Researcher: The binder covers a largely helical surface of a MarR-family DNA-binding transcriptional regulator from Eubacteriales.

The target sequence is: MQRMEKLEGMDGRYLAFGLLFAASNRLETVGDRYLEELTAKQWYLLLCLTTFFERPPTLSQLAEQMGSSRQNVKQLALKLEKKGFVALMRDESDRRALRVGPTEQLAAYQARRQERDGAFVEQLFAGVAPEELAAANRLLLALCNRLEEMER

The starting 68-residue minibinder is: MSEEARRRARRAVKELAREVRRAEEAGDELLAKLYYFALFLVAGRLYYSEGAKDSRDVRRGVERVLEE

This is the structural model for those sequences.
Amino acid sequence: MQRMEKLEGMDGRYLAFGLLFAASNRLETVGDRYLEELTAKQWYLLLCLTTFFERPPTLSQLAEQMGSSRQNVKQLALKLEKKGFVALMRDESDRRALRVGPTEQLAAYQARRQERDGAFVEQLFAGVAPEELAAANRLLLALCNRLEEMER
Amino acid sequence: MSEEARRRARRAVKELAREVRRAEEAGDELLAKLYYFALFLVAGRLYYSEGAKDSRDVRRGVERVLEE
């Protein structure tokens, strides 16, 4: 019996639960190698930073956008600062708050890497039918919404 | 980036912009953010191929499309 046929007899919810962790871990491992100078988590931080914020956000604002803890985001940002991709700054109105700003080195890096990094996403989903992708997106969105409800 | 790929990206940018607007009108903040993230990535690939220098150039283009 093929591995897929053996798994058909399992409760689909428990299978999906396990696959979320497995796929996420595999994406991180493969992504880390593909990105070369960045880990997948560092890459995601930088994408959120440059996508959602016209002005440097606080660590808390960035963490909320990423769906991660402030402490995790701070650790990622410190490593990125050592690489020269971000600068951590005290907030002018609240000295306990740190803001994260992109650097000109990051701008140059992203421009140089844009095609290769974008191709990773396209390659990851190569051969996936549009209806499968739409169904997966609906499921993942529903799970994100449910998890938010469970936090209340 | 080929001319065919640019044409596909231009269509995707317009479609994603419509989805962002639709999600915002529906008050679906999470969905709007997810579509905006996708829009920015696709637009970035297109606009960098057309001479954009950084994410600020990409953002200006995205904002223009969202106003349409």
């Amino acid at each position: 019996m093929q591995r897929m046929e053996k798994l058909e007899g399992m409760d689909g919810r428990y299978l999906a639960f396990g696959l979320l962790f497995a796929a996420s871990n595999r994406l991180e491992t493969v992504g880390d190698r593909y990105l070369e100078e960045l880990t997948a988590k560092q890459w995601y931080l930088l994408l959120c930073l440059t996508t959602f914020f016209e002005r440097p956000p606080t660590l808390s604002q960035l963490a909320e956008q990423m769906g991660s803890s402030r402490q995790n985001v701070k650790q990622l940002a410190l490593k990125l600062e050592k690489k020269g991709f971000v600068a951590l700054m005290r907030d002018e109105s609240d000295r306990r708050a740190l803001r994260v700003g992109p650097t000109e080195q990051l701008a140059a890096y992203q421009a140089r890497r844009q095609e290769r990094d974008g191709a990773f996403v396209e390659q990851l989903f190569a051969g996936v039918a549009p209806e499968e992708l739409a169904a997966a997106n609906r499921l993942l969105l529903a799970l994100c919404n449910r998890l938010e409800e469970m936090e209340r | 980036m080929s001319e065919e790929a640019r044409r596909r990206a231009r269509r995707a940018v317009k479609e994603l912009a419509r989805e962002v607007r639709r999600a915002e009108e529906a008050g679906d903040e999470l969905l709007a953010k997810l579509y905006y993230f996708a829009l920015f990535l696709v637009a970035g690939r297109l606009y960098y191929s057309e001479g954009a220098k950084d994410s600020r150039d990409v953002r200006r283009g995205v904002e223009r499309v969202l106003e349409e």

What does that surface offer?

Modeller: A patch formed by the target's Tyr44, Leu47, Thr51 and Phe52, a neighbouring loop carrying Glu54, a helical stretch from Ala111 to Glu122, and a site around Leu141. The binder's second and third helices face them. Structures and outcomes alike are computed by a model that predicts and rates the interface, with nothing measured in a laboratory. Each variant is compared with the reference, the best design up to that point.

Researcher: The binder's Gly44 only grazes the target's Gln114. What happens with alanine in place of Gly44?

Modeller: That is expected to enhance affinity, and the variant becomes the reference. Alanine also just grazes Gln114, while the binder's Ser55 gains contact with the target's Thr50. Alanine favors helices more than glycine does, so it may steady the second helix.

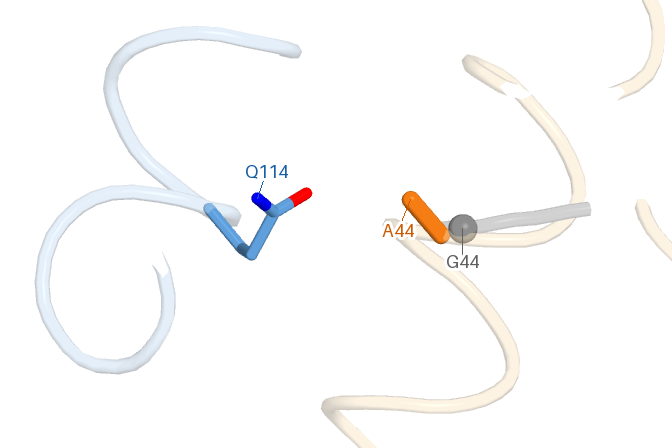
Alanine in place of Gly44 near the target's Gln114, with the old side chain gray, the new one orange and target residues blue. Each close-up shows one of several predicted models, with close polar atoms joined by dashes; the discussion ignores those that don't recur across predictions.

Researcher: The binder's Phe37 rests against the target's Tyr44, Leu47, Thr51 and Phe52. What about tryptophan in place of Phe37?

Modeller: Computed binding goes down sharply, and the model cannot place the binder reliably. The double ring is probably too bulky for this patch.

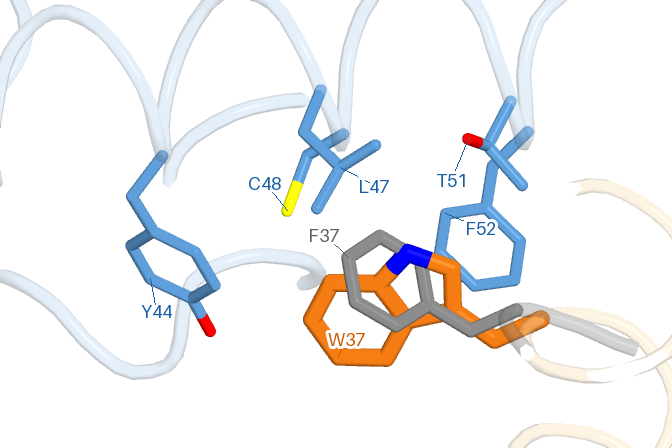
Tryptophan in place of Phe37, with the target's Tyr44, Leu47, Thr51 and Phe52.

Researcher: And phenylalanine in place of Leu31, which contacts the target's Leu141?

Modeller: A large predicted loss, with no dependable arrangement of the complex. Both residues are hydrophobic, so shape seems to matter: a rigid ring may not fit where leucine does.

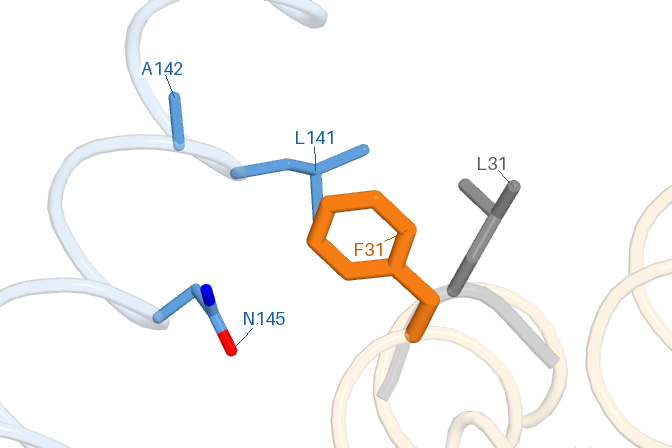
Phenylalanine in place of Leu31, with the target's Leu141, Ala142 and Asn145.

Researcher: How does methionine in place of Phe37 fare on that Tyr44 patch?

Modeller: Computed binding is about the same, so phenylalanine stays. Methionine keeps the target's Tyr44, Leu47 and Phe52 but not Thr51. The binder's Phe40 now also reaches the target's Thr50, and its Leu41 reaches Trp43. A flexible hydrophobic chain apparently serves as well as the ring.

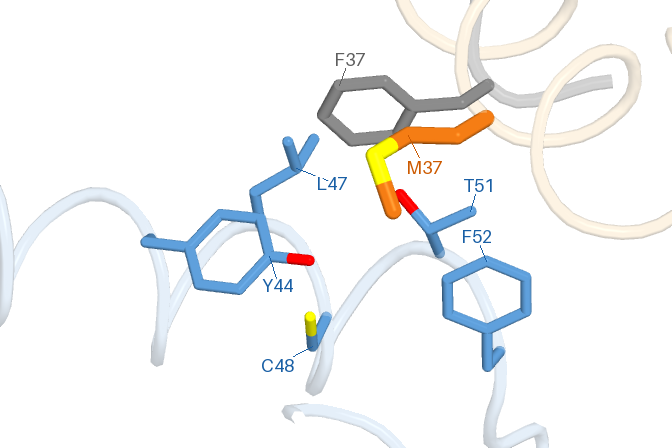
Methionine in place of Phe37, with the target's Tyr44, Leu47, Thr51 and Phe52.

Researcher: The binder's Tyr36 lies on the target's Thr51 and Phe52. What does valine in place of Tyr36 do?

Modeller: It is predicted to diminish binding greatly, leaving the binder's position uncertain. Valine is likely too short to cover those residues, and its branching suits a helix less well.

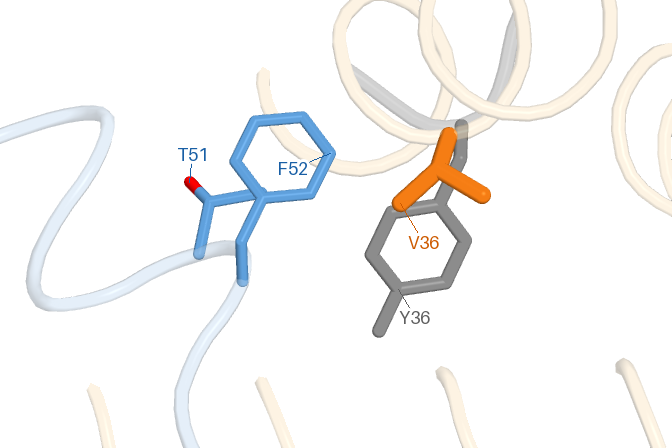
Valine in place of Tyr36, with the target's Thr51 and Phe52.

Researcher: The binder's Phe40 also leans on the target's Thr51. What about histidine in place of Phe40?

Modeller: That is expected to reduce affinity. Histidine still meets Thr51, and the binder's Arg45 adds a hydrogen bond to the backbone of the target's Glu115. The smaller, more polar ring may make a poorer cover for threonine's methyl group.

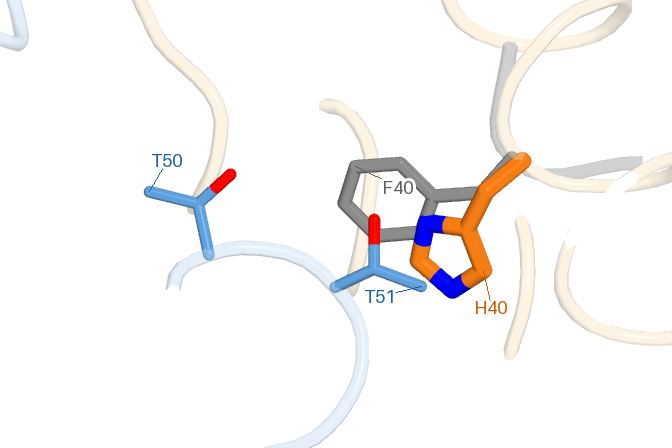
Histidine in place of Phe40, with the target's Thr50 and Thr51.

Researcher: The binder's Tyr48 sits against the target's Ala111 and Gln114. Suppose we have asparagine in place of Tyr48?

Modeller: The predicted loss is large, and no trustworthy complex emerges. A short amide probably cannot replace the broad face that tyrosine lays on this helix.

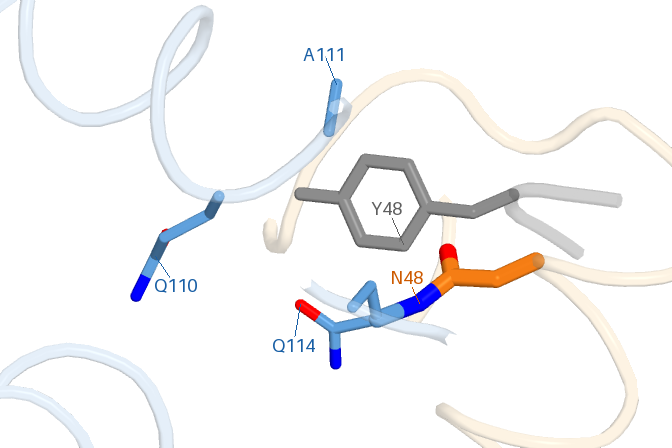
Asparagine in place of Tyr48, with the target's Gln110, Ala111 and Gln114.

Researcher: Take methionine in place of Phe37, on the Tyr44 patch, together with phenylalanine in place of Leu41, which touches the target's Leu47.

Modeller: Predicted affinity is essentially unchanged, and neither is kept. Methionine makes the same contacts as before, while Phe41 meets the target's Trp43 and Val121 instead of Leu47. The binder's Phe40 reaches the target's Thr50, and its Arg45 gains a hydrogen bond to Gln114 involving the backbone. Since methionine alone is neutral, the ring at 41 seems tolerated without adding anything.

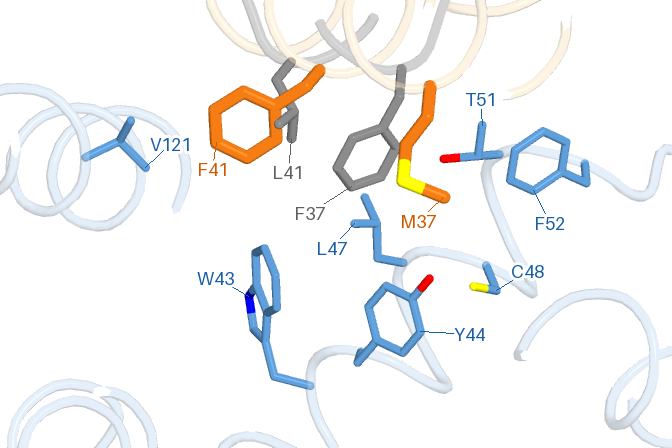
Methionine in place of Phe37 and phenylalanine in place of Leu41, with the target's Trp43, Tyr44, Leu47, Phe52 and Val121.

Researcher: What about tyrosine in place of Phe40, against the target's Thr51?

Modeller: Computed binding goes down. The ring still touches Thr51, but the binder's Arg59 loses its hydrogen bond to that residue's backbone. The binder's Glu63 also no longer lies near the target's like-charged Glu54, which evidently does not compensate. As with histidine, added polarity may be unwelcome here.

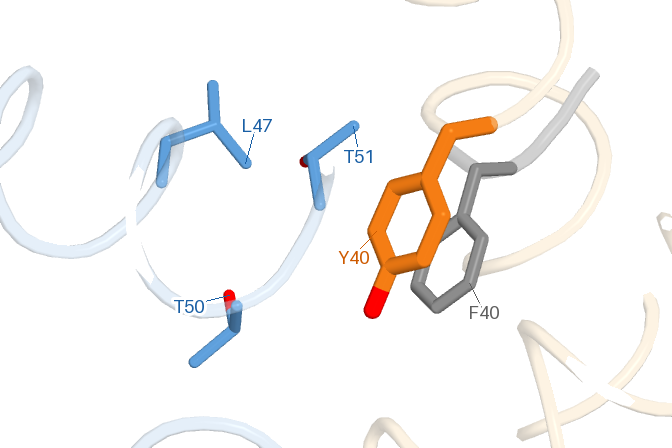
Tyrosine in place of Phe40, with the target's Leu47, Thr50 and Thr51.

Researcher: And glycine in place of Phe40, at that same Thr51 contact?

Modeller: It is expected to reduce affinity severely, and the model finds no convincing placement. Removing the side chain presumably uncovers Thr51 and loosens the helix.

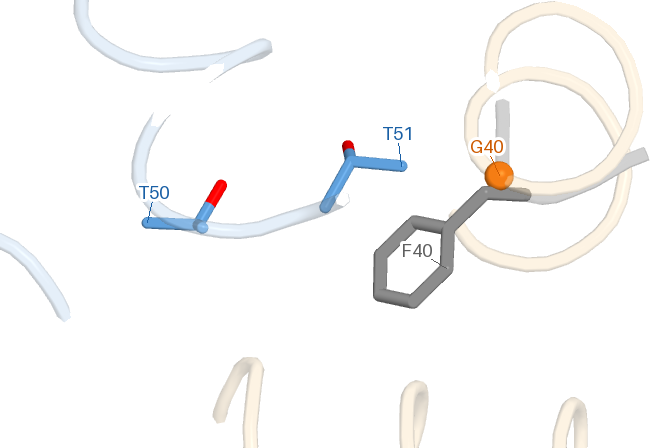
Glycine in place of Phe40, with the target's Thr50 and Thr51.

Researcher: What follows from valine in place of Tyr48, facing the target's Ala111 and Gln114?

Modeller: Another large predicted loss, with the complex poorly defined. Polar asparagine and nonpolar valine fare alike, suggesting that both lack the necessary reach and surface.

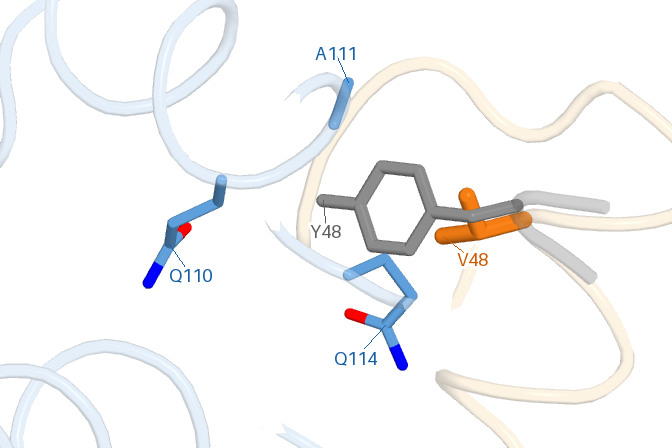
Valine in place of Tyr48, with the target's Gln110, Ala111 and Gln114.

Researcher: Now combine valine in place of Tyr48 with leucine in place of Phe40, altering the contacts with the target's Ala111, Gln114 and Thr51.

Modeller: Computed binding falls steeply, again without a reliable placement. The valine does that by itself, so we learn little about leucine at 40.

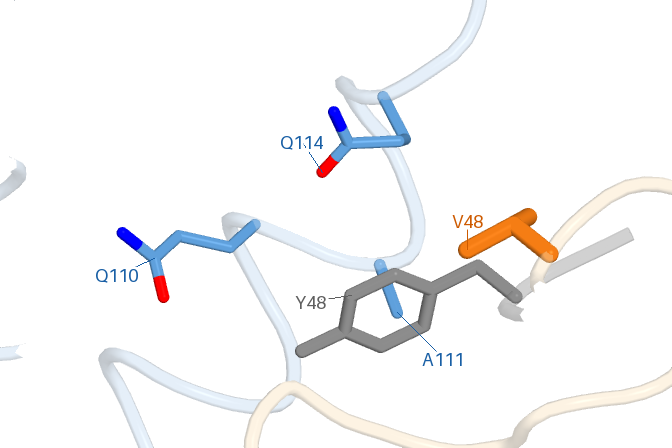
Valine in place of Tyr48, with the target's Gln110, Ala111 and Gln114.

Researcher: The binder's Leu30 touches the target's Leu141. Its Lys33 lies along the target's Phe52 and Gln65, hydrogen bonding to the Gln65 backbone. What about methionine in place of Leu30 plus glutamate in place of Lys33?

Modeller: The pair is predicted to diminish binding greatly, and the binder's location becomes uncertain. Glutamate cannot donate lysine's hydrogen bond and brings negative charge near the target's Glu64, but this variant cannot separate that from methionine's effect.

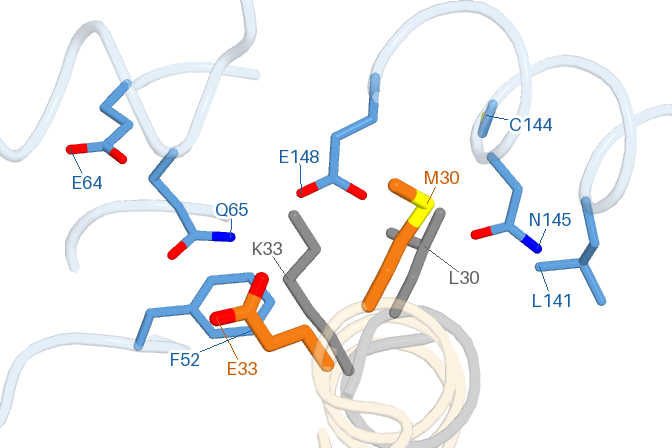
Methionine in place of Leu30 and glutamate in place of Lys33, with the target's Phe52, Glu64, Gln65 and Leu141.

Researcher: What does glutamine in place of Leu41 do, given leucine's contact with the target's Leu47?

Modeller: It is predicted to boost binding, and joins Ala44 in the new reference. Glutamine trades the Leu47 contact for a hydrogen bond to the target's Thr51, and the binder's Leu30 gains contact with the target's Asn145. The amide plausibly gives Thr51 a polar partner that neither leucine nor phenylalanine can supply.

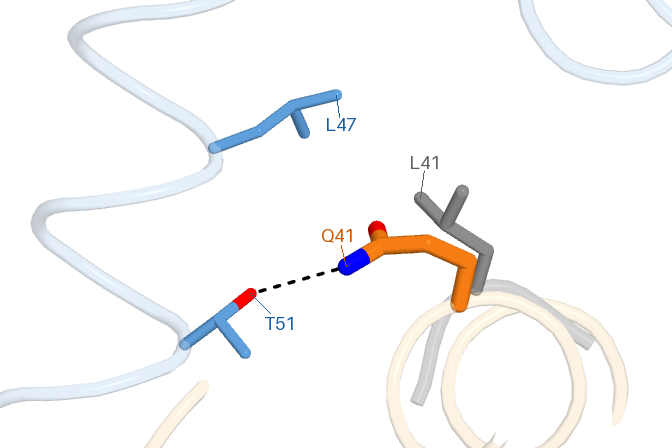
Glutamine in place of Leu41, with the target's Leu47 and Thr51.

Researcher: The binder's Arg59 hydrogen bonds to the backbone of the target's Thr50, Thr51 and Phe53, and rests on Glu54. Consider leucine in place of Arg59, with serine in place of Gln41, the new partner of Thr51.

Modeller: That gives a large predicted loss and no credible docking. Leucine's side chain cannot form arginine's hydrogen bonds, and serine may be too short to reach Thr51. Either or both could be responsible.

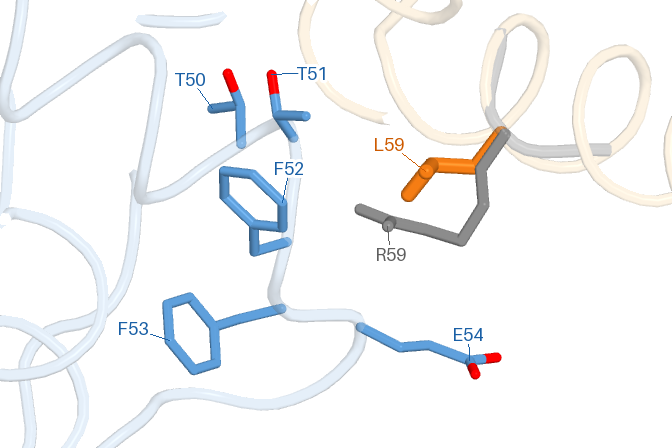
Leucine in place of Arg59, overlaid on the earlier design's pose, with the target's Thr50 through Glu54.

Researcher: The binder's Arg45 touches the target's Gly118 and forms a salt bridge with Glu122, while its Tyr48 covers Ala111 and Gln114. What about lysine in place of Arg45 and phenylalanine in place of Tyr48?

Modeller: Together they are expected to reduce affinity substantially. Lysine keeps the salt bridge but loses Gly118, and phenylalanine keeps tyrosine's contacts. The binder's Leu30 also loses the target's Cys144 and Asn145. The binder may shift slightly, but these contacts do not fully explain the drop or assign it to either substitution.

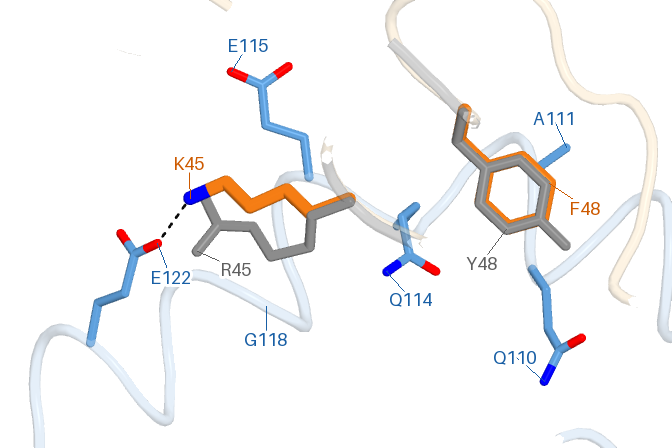
Lysine in place of Arg45 and phenylalanine in place of Tyr48, with the target's Ala111, Gln114, Gly118 and Glu122.

Researcher: In the reference, the binder's Leu30 meets the target's Cys144, Asn145 and Glu148. How about isoleucine in place of Leu30?

Modeller: Computed binding holds about level, and leucine stays. Isoleucine retains only Glu148, so the other contacts appear dispensable here.

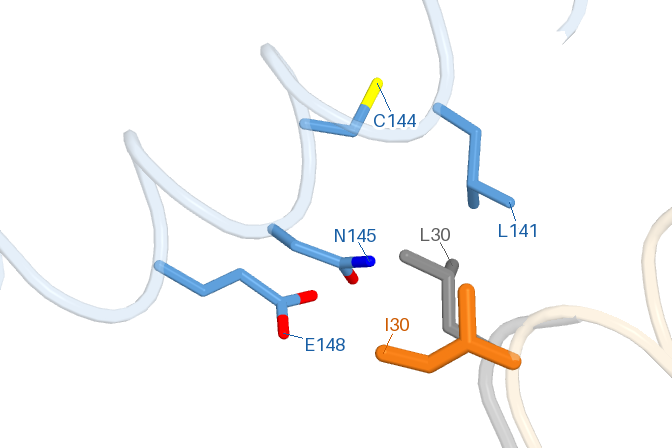
Isoleucine in place of Leu30, with the target's Leu141, Cys144, Asn145 and Glu148.

Researcher: And glutamate in place of Lys33 alone? In this reference, lysine just brushes the target's Phe52 and Gln65.

Modeller: It is a predicted loss. Glutamate brushes the same residues, so direct contacts do not explain it. Repulsion from the target's nearby Glu64 is one possibility.

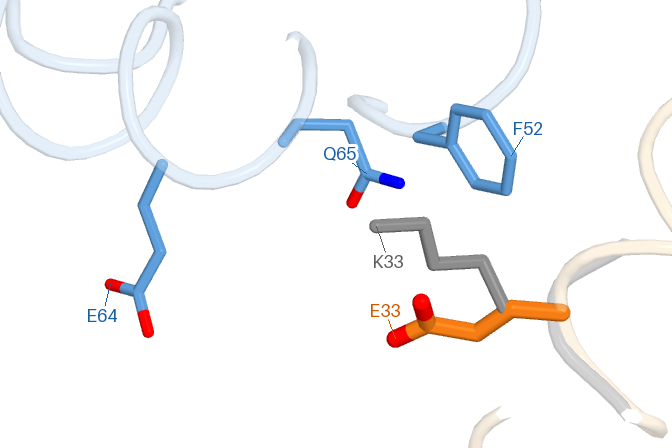
Glutamate in place of Lys33, with the target's Phe52, Glu64 and Gln65.

Researcher: The binder's Leu34 hardly touches the target's Leu141, and its Glu63 sits near the target's Glu54. What about histidine in place of Leu34 with lysine in place of Glu63?

Modeller: Computed binding goes up, and both enter the reference. Histidine remains at the fringe of Leu141, while lysine forms a salt bridge with Glu54. Turning repulsion into attraction is a plausible reason, though neither substitution is seen alone.

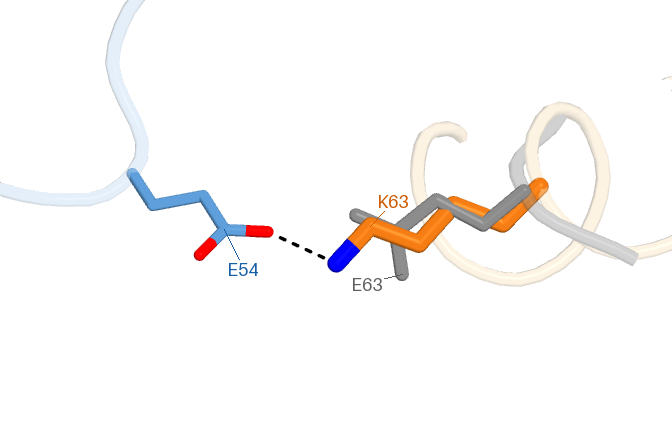
Lysine in place of Glu63, with the target's Glu54.

Researcher: Which design comes out best overall?

Modeller: That last one, carrying Ala44, Gln41, His34 and Lys63. Its modelled interface is confident, and it shows a large predicted gain over the start.

Its sequence is: MSEEARRRARRAVKELAREVRRAEEAGDELLAKHYYFALFQVAARLYYSEGAKDSRDVRRGVKRVLEE

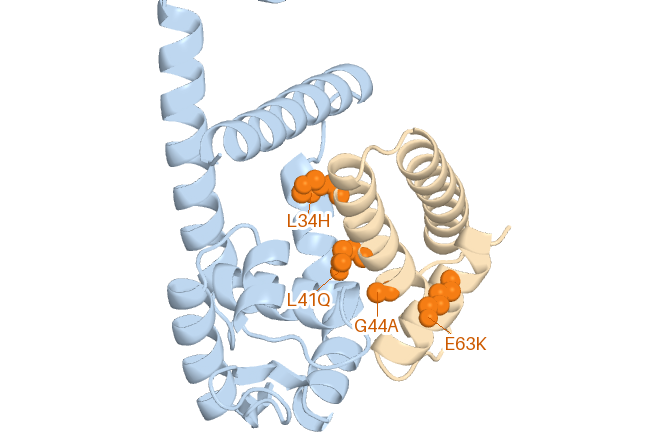
The whole final complex, with the target pale blue, the binder pale orange and the side chains that differ from the start as orange spheres.

Researcher: So what does this target want from a binder?

Modeller: The predictions favor hydrophobic cover around the target's Thr51 and Phe52: tyrosine at binder position 36, phenylalanine or methionine at 37, and phenylalanine at 40, with glutamine at 41 to hydrogen bond to Thr51. On either side, they favor Leu31 against the target's Leu141 and Tyr48 against its Ala111 and Gln114. Position 30 accepts leucine or isoleucine, and alanine is preferred to glycine at 44.

Positive side chains appear to suit the acidic surroundings. The binder's Lys33 lies near the target's Glu64, Arg45 pairs with Glu115 and Glu122, Arg59 holds the backbone around Thr51, and Lys63 pairs with Glu54. The evidence for those last three comes only from combined substitutions.

The predictions argue against phenylalanine at 31, tryptophan at 37, small residues at 36, 40 or 48, polar rings at 40, and glutamate at 33.